Recognition of archaeal ribosomal protein uL30 by a minibinder

The target was uL30, a protein of the large ribosomal subunit in Archaea. Its binding site consisted mostly of loops, with small contributions from helix and strand, and was rich in arginine, lysine and histidine.

Target sequence: MFAVVRMRGTVDVHRKIKETLKMLRLHKRYHCVVIPDTPSYRGMLQVVKDYVAYGEINAETLALLLRLRGRLTGNRKLTDEYVKEKTGYETIEEFAKAVVEGKASLKDLPDLKPVFRLHPPRKGIKNIKWHYPRGNLGYHGEEINRLLYKMR

Starting binder sequence: EYYYDYSEEDYREMLRDIAIYAKFLRKLIRRGKREGDRKLLRKAKYYLRKLKRYSRAFLAGEPGAYGILWDFFWELEGFFEEEGEDFYEYYYQ

The predicted pose of the binder on its target:
Amino acid sequence: MFAVVRMRGTVDVHRKIKETLKMLRLHKRYHCVVIPDTPSYRGMLQVVKDYVAYGEINAETLALLLRLRGRLTGNRKLTDEYVKEKTGYETIEEFAKAVVEGKASLKDLPDLKPVFRLHPPRKGIKNIKWHYPRGNLGYHGEEINRLLYKMR
Amino acid sequence: EYYYDYSEEDYREMLRDIAIYAKFLRKLIRRGKREGDRKLLRKAKYYLRKLKRYSRAFLAGEPGAYGILWDFFWELEGFFEEEGEDFYEYYYQ
């Protein structure tokens, strides 16, 4: 399961990259999606790798995103009560763990918006044009969770 | 405690975003006048004033202004959705 964060804007972006970002629903900088690890999504990530940061999200980080940045239709905040009603899990944290373990899906929350609008990274970014570890672009592995924490 | 050290590219994109959100709010003001929708007109005018105030703080370099404006855009997007508009179709024109 990947978290994918758009790190660069649209100025002078190649058309194919623009279309792939749109298909991923990464409309603006610092928007984040959580997607399954599939060959199709890996192909899309290769197209946009110079514009996003991505890596394997853990349960703690997914719970953090859901609690702080999760929104339902009408821009309502995600709550433990909604999660319990729709999935039977008592809390957002229990649900997030189940999702990462493959026992549940984010789609089990039918009103959840598919995009997390994150805060810009605390203390800024190292270099917007370079890949991890020299900069903040491309594949981060587990270090994506550290970046997402800075953006909470 | 949040602080942000943003790039020249971040700054330019924020300027572009301010203009786009303002144009969309003016579009909603025109719709409110055309359709006689007093609630839409009042709310869109309120949000446009608030956008101008936050934008002035950002342009003046006030501490935290970037973050405040960033979060305000999210509030605006909720308002646009409430009014049945597809803001991101407009944004990507």

All structures and binding effects described here were computed, and only experiment could confirm them.

The 93-residue binder initially met the target with its N-terminal loop and helices 1, 3 and 4. Helix 1 faced target K28, R29 and Y30, helix 3 lay along target R69, R71 and the loop from K113 to P120, and helix 4 rested on target H27 and K28. In each round a script made a few swaps in the best design so far, called the parent, and the variant was compared with it.

Round 1 combined Y2D and G78F. Binder Y2, in the N-terminal loop, had packed against target H119 and R122 and hydrogen-bonded to the latter, while G78 in helix 3 had only grazed target N75. When introduced into this binder, the swaps had essentially no predicted effect on binding, and the parent was kept. D2 barely reached target R122, but binder Y4 took over the packing on H119 and R122, and F78 settled against target R71, N75 and K113. Gains and losses may have cancelled.

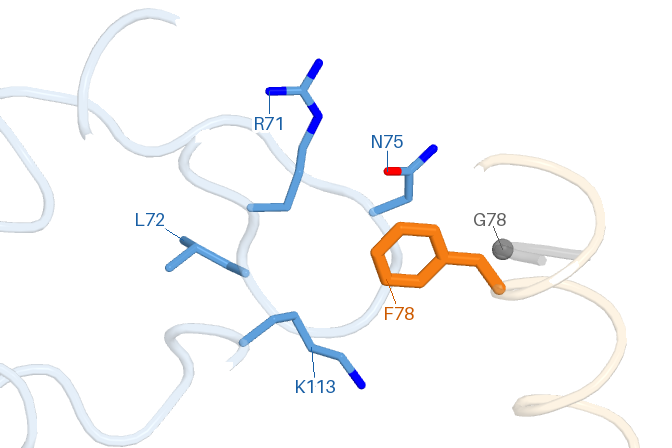
G78F near target R71, L72, N75 and K113, with the old side chain in gray, the new one in orange and target residues in blue. Only one of the repeated predictions is pictured each time, with dashes for its possible hydrogen bonds; the text goes by what most predictions agree on, which may be fewer bonds.

Round 2 made R16Q and D17Y in helix 1. Binder R16 had brushed target T10, and D17 had formed a salt bridge with target K28. As far as predicted binding went, the pair was detrimental, and it was dropped. The variant could not be placed on the target with confidence. Loss of the charge pairing with K28 was a plausible cause, although the two swaps could not be separated.

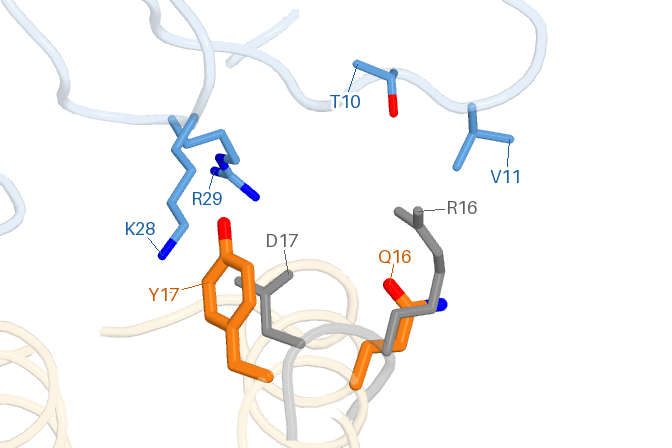
R16Q and D17Y near target T10, V11, K28 and R29.

Round 3 brought Y4P and W74E. Binder Y4 had lightly touched target P121 and G124, and W74 in helix 3 had lain against target R69, R71 and R117. After these swaps, the binder was predicted to bind more tightly, and it became the parent. P4 made no lasting contact. E74 formed a salt bridge with target R71 and a backbone hydrogen bond with N75, and still packed on R117. Binder W70 and D71 also engaged target H119. A carboxylate probably complemented the clustered arginines better than an indole ring had, though the proline may have contributed.

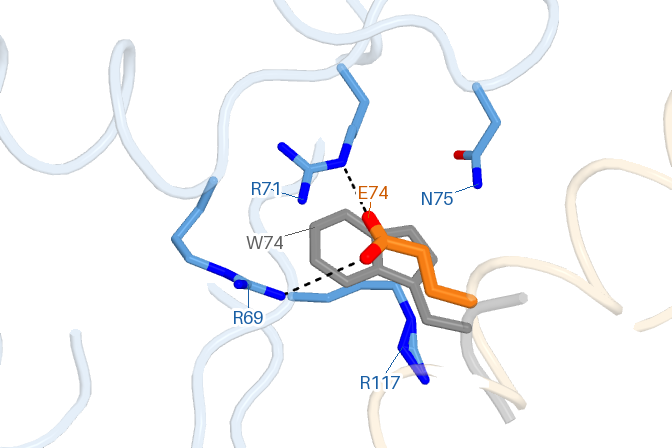
W74E near target R69, R71, N75 and R117.

Round 4 paired E74P with E77R in helix 3. Binder E74 had held target R71, N75 and R117, and E77 had made a salt bridge with R117. The swaps were a large predicted loss for binding and were discarded. No reliable pose emerged. Proline lacks the amide hydrogen needed within a helix, and arginine would have set like charge against target R117, so either could have disrupted the interface.

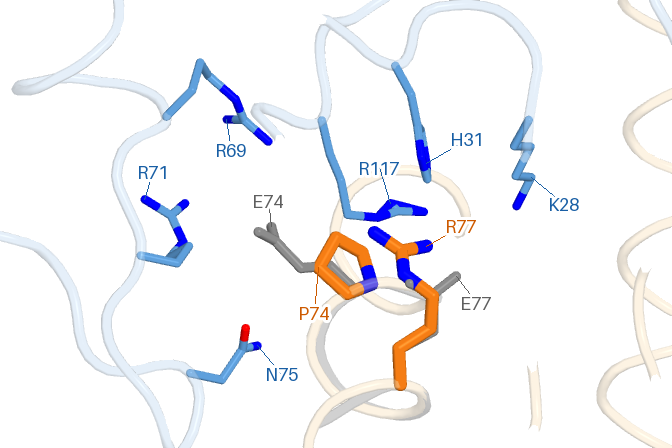
E74P and E77R, laid onto the parent's pose, near target K28, H31, R69, R71, N75 and R117.

Round 5 tested E74L and E81I. Binder E74 had paired with target R71, and E81, farther along helix 3, with target K113. When introduced together, the swaps severely impaired predicted binding, so the parent stood. The binder's position on the target became uncertain. Leucine and isoleucine can neither balance a charge nor hydrogen-bond through their side chains, which probably left this basic patch without partners.

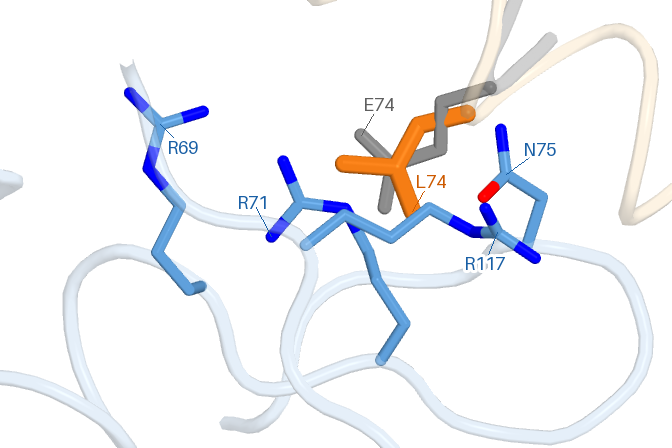
E74L near target R69, R71, N75 and R117.

Round 6 combined E9Y and E81Q. In the parent, E9 of helix 1 had packed on target R29 and formed a salt bridge with it, while E81 had bridged to target K113. For binding, the pair was computed to be detrimental, and it was not kept. Y9 packed on target I128 instead, and Q81 found no stable partner. Glutamine has nearly the shape of glutamate, so the contact with K113 appeared to depend on charge.

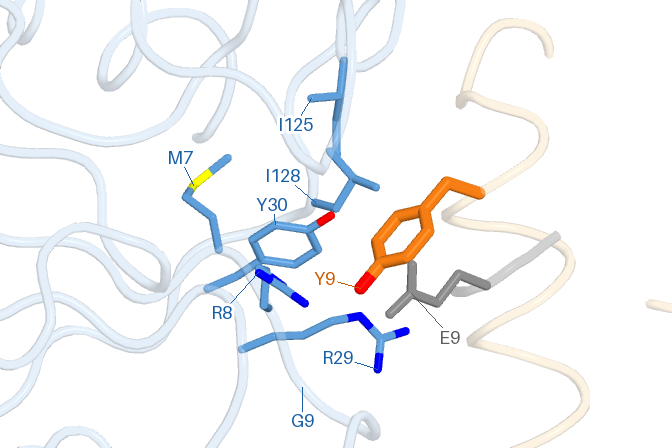
E9Y near target M7, R8, G9, R29, Y30, I125 and I128.

Round 7 made E9M and Y88I. Binder E9 had paired with target R29, and Y88 in helix 4 had rested on target H27. After the swaps, the binder was expected to bind more loosely, and the parent remained. M9 only skimmed target R29 and I128, while I88 kept the packing on H27. Binder W70 lost its contact with target K28, and Y92 its hydrogen bond to target R6. The cost may have been spread over these changes and the missing salt bridge.

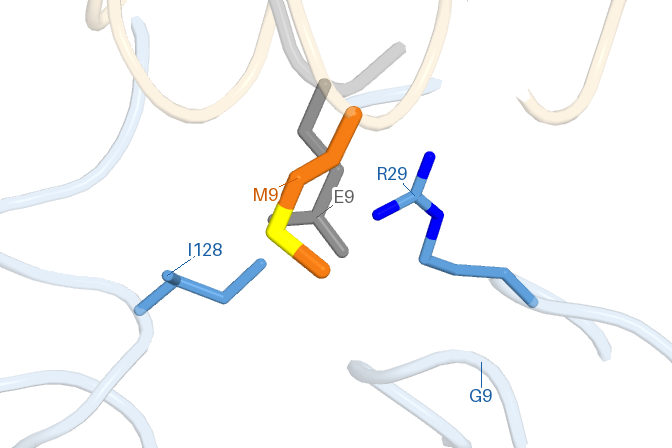
E9M near target G9, R29 and I128.

Round 8 introduced A19K in helix 1 and G67I in helix 3. Neither original residue had been in steady contact with the target. The pair was a predicted gain for binding and gave the new parent. K19 made no lasting contact either, whereas I67 packed against target H119 as binder W70 let go of it. Isoleucine offered a nonpolar surface to the histidine ring, and replacing glycine may have steadied the helix. Any part played by K19 was not evident from the contacts.

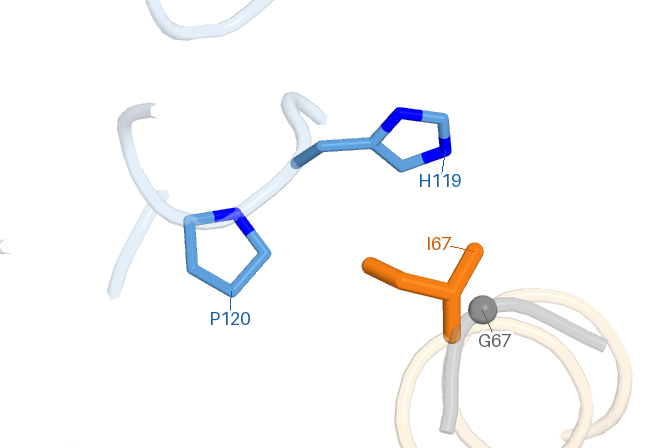
G67I near target H119 and P120.

Round 9 joined E74L with E75Y. Binder E74 had still engaged target R71, N75 and R117, while its neighbor E75 had barely reached N75. When introduced into this binder, the swaps sharply impaired predicted binding and were rejected. The complex had no trustworthy arrangement. Leucine at position 74 had now accompanied a large loss with two different partners, which cast suspicion on it without isolating its effect.

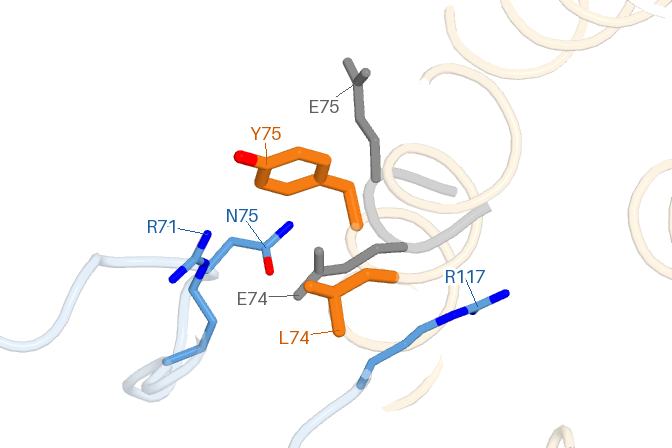
E74L and E75Y near target R71, N75 and R117.

Round 10 tested D10L and E81V. Binder D10 in helix 1 had made a salt bridge with target R29 and had both packed on and hydrogen-bonded to Y30. E81 had paired with target K113. As far as modelled binding went, the swaps were strongly detrimental, and the parent was retained. No convincing pose was found, perhaps because polar anchors on two helices had been removed at once.

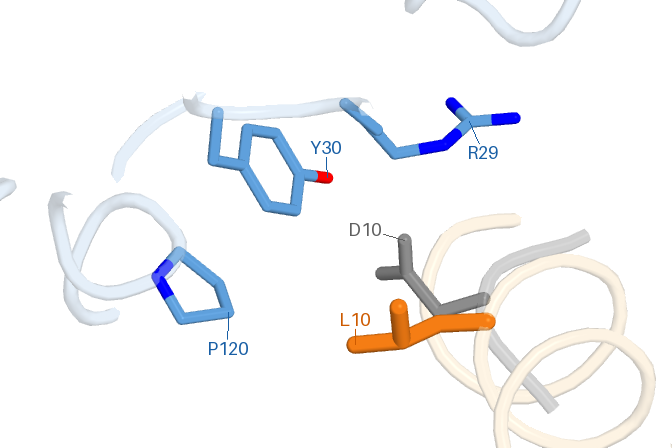
D10L near target R29, Y30 and P120.

Round 11 combined E1D, Y2E, R16K and F73E. The binder's first two residues had no steady target contact in this parent. R16 had grazed target T10, and F73 in helix 3 had grazed target K28 and R117. After these swaps, the binder was predicted to bind more tightly, and all four were carried forward. E73 formed salt bridges with K28 and R117, K16 hydrogen-bonded to T10, and D1 and E2 remained free. Binder E9 and E13 gave up their bridges to target R29, with E13 turning to target G9 and T10. An acid between two basic side chains was an attractive explanation, but the credit belonged to the set.

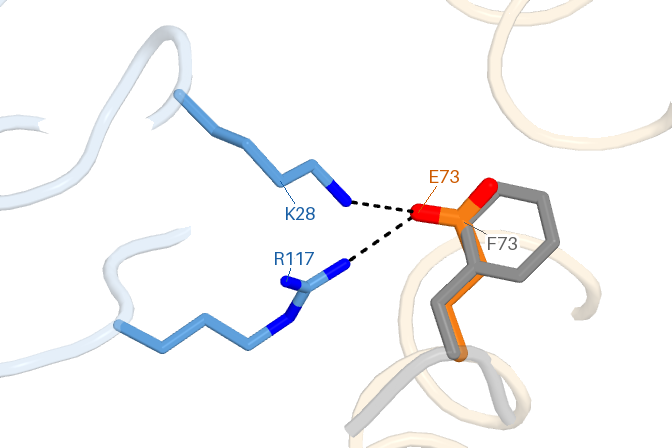
F73E near target K28 and R117.

Round 12 made E13K and E73A. Binder E13 had packed on target G9 and hydrogen-bonded to the side chain and backbone of T10, and E73 had bridged target K28 and R117. The pair was a computed loss for binding and was set aside. K13 barely met target R29, and A73 barely met R117. Binder Y88 slipped off target K28, although E9 regained its bridge to R29. That recovery apparently could not make up for the polar contacts of both glutamates.

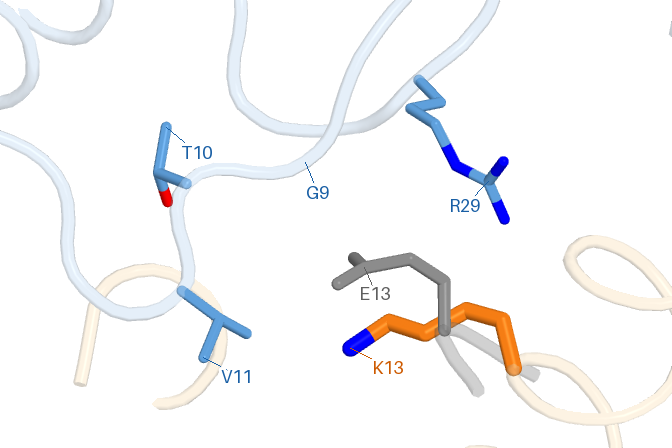
E13K near target G9, T10, V11 and R29.

Round 13 paired E13A with E74W. Binder E13 had held target G9 and T10, and E74 by now bridged to target R69 as well as R71. When introduced together, the swaps impaired predicted binding, leaving the parent in place. A13 lost touch with the target, and binder E9 again paired with target R29. W74 packed on target R71 and R117 and hydrogen-bonded to N75. Tryptophan thus fitted the site, as it had at the start, but the lost salt bridges and T10 hydrogen bonds probably outweighed its packing.

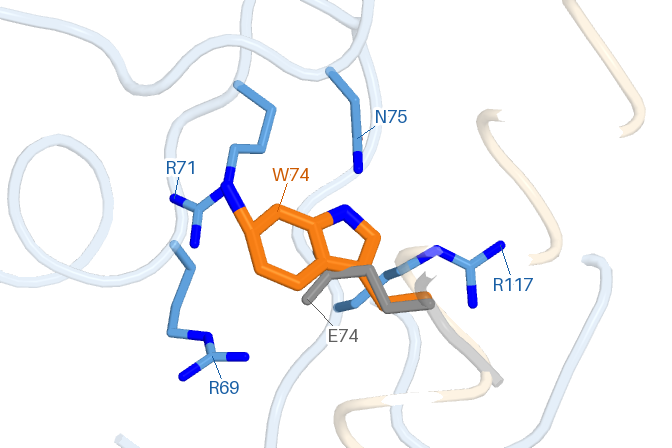
E74W near target R69, R71, N75 and R117.

Round 14 tested E73Y and E74K. These adjacent binder glutamates had together formed salt bridges with target K28, R117, R69 and R71. For predicted binding the swaps were highly detrimental, and they were discarded. The variant had no dependable pose. Since earlier parents had accommodated an aromatic ring at position 73, a lysine facing the target's arginines was the likelier cause, though it was not tested alone.

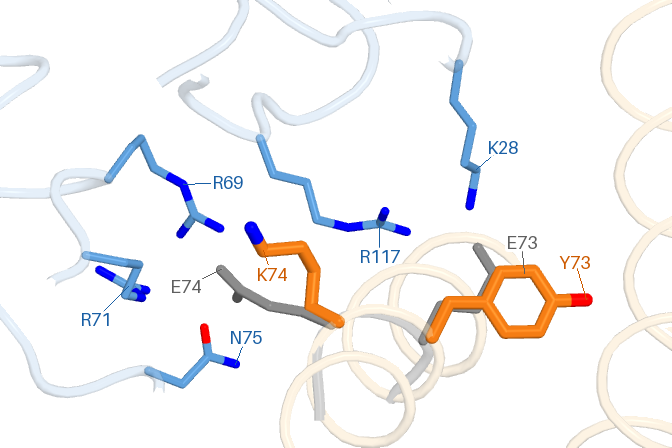
E73Y and E74K, laid onto the parent's pose, near target K28, R69, R71, N75 and R117.

Round 15 brought S7D and W70Y. Binder S7, in the loop before helix 1, had just touched target R29. W70 in helix 3 had packed on target Y30, R117, H119 and P120, with hydrogen bonds involving the backbone at R117 and L118. After the swaps, the binder was expected to bind more tightly, and it replaced the parent. D7 formed a salt bridge with target R29, binder E9 bridged to R8 and R29, and E13 packed on T10. Y70 preserved the tryptophan's contacts and added packing on L118, while binder Y66 left target P120. The added acid and the slimmer ring may both have helped.

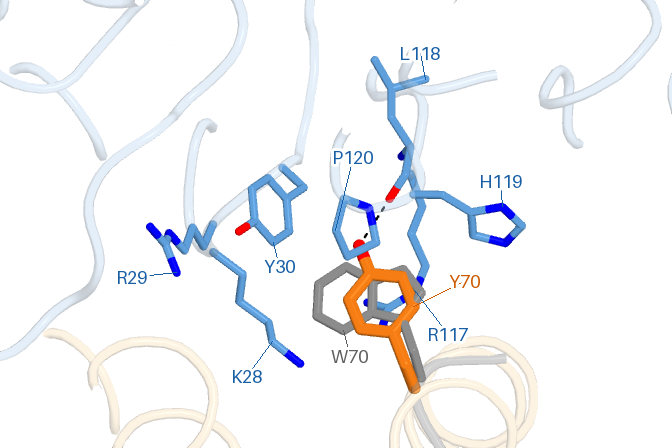
W70Y near target K28, R29, Y30, R117, L118, H119 and P120.

This variant was the best overall, with a confidently modelled interface and far better predicted binding than the starting design. It carried E1D, Y2E, Y4P, S7D, R16K, A19K, G67I, W70Y, F73E and W74E.

Final binder sequence: DEYPDYDEEDYREMLKDIKIYAKFLRKLIRRGKREGDRKLLRKAKYYLRKLKRYSRAFLAGEPGAYIILYDFEEELEGFFEEEGEDFYEYYYQ

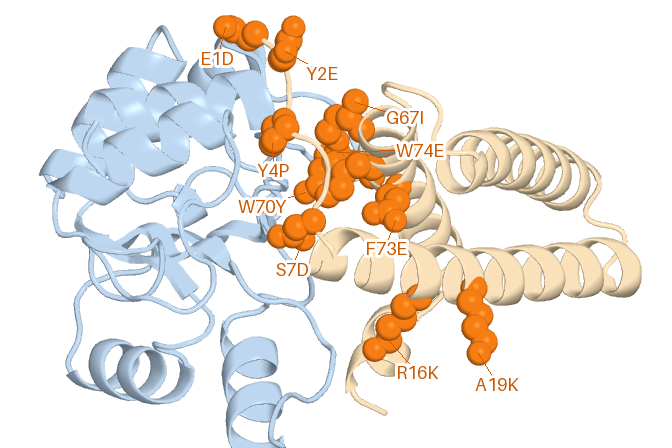
The final complex, with the target in pale blue, the binder in pale orange and side chains that differ from the start as orange spheres.

For this target, the predictions favored acidic side chains arranged around an aromatic anchor. On helix 3, binder E73, E74, E77 and E81 met target K28, R71, R117 and K113. On and just before helix 1, binder D7, E9 and D10 gathered around target R29, D17 paired with K28, and E13 and K16 hydrogen-bonded to T10. Ring and nonpolar side chains suited other places: binder Y70 against target Y30 and residues R117 to P120, I67 against H119, and the helix 4 tyrosines Y88, Y91 and Y92 around target H27 and K28.

The predictions disfavored trading the interface acids for nonpolar or basic residues, or for proline within helix 3. The largest computed losses all involved position 74 or 81, always alongside another swap. Because no swap was made alone, these preferences were best supported as a pattern: keep negative charge opposite the target's arginines and lysines, and place packing groups against its histidine, tyrosine and proline rings.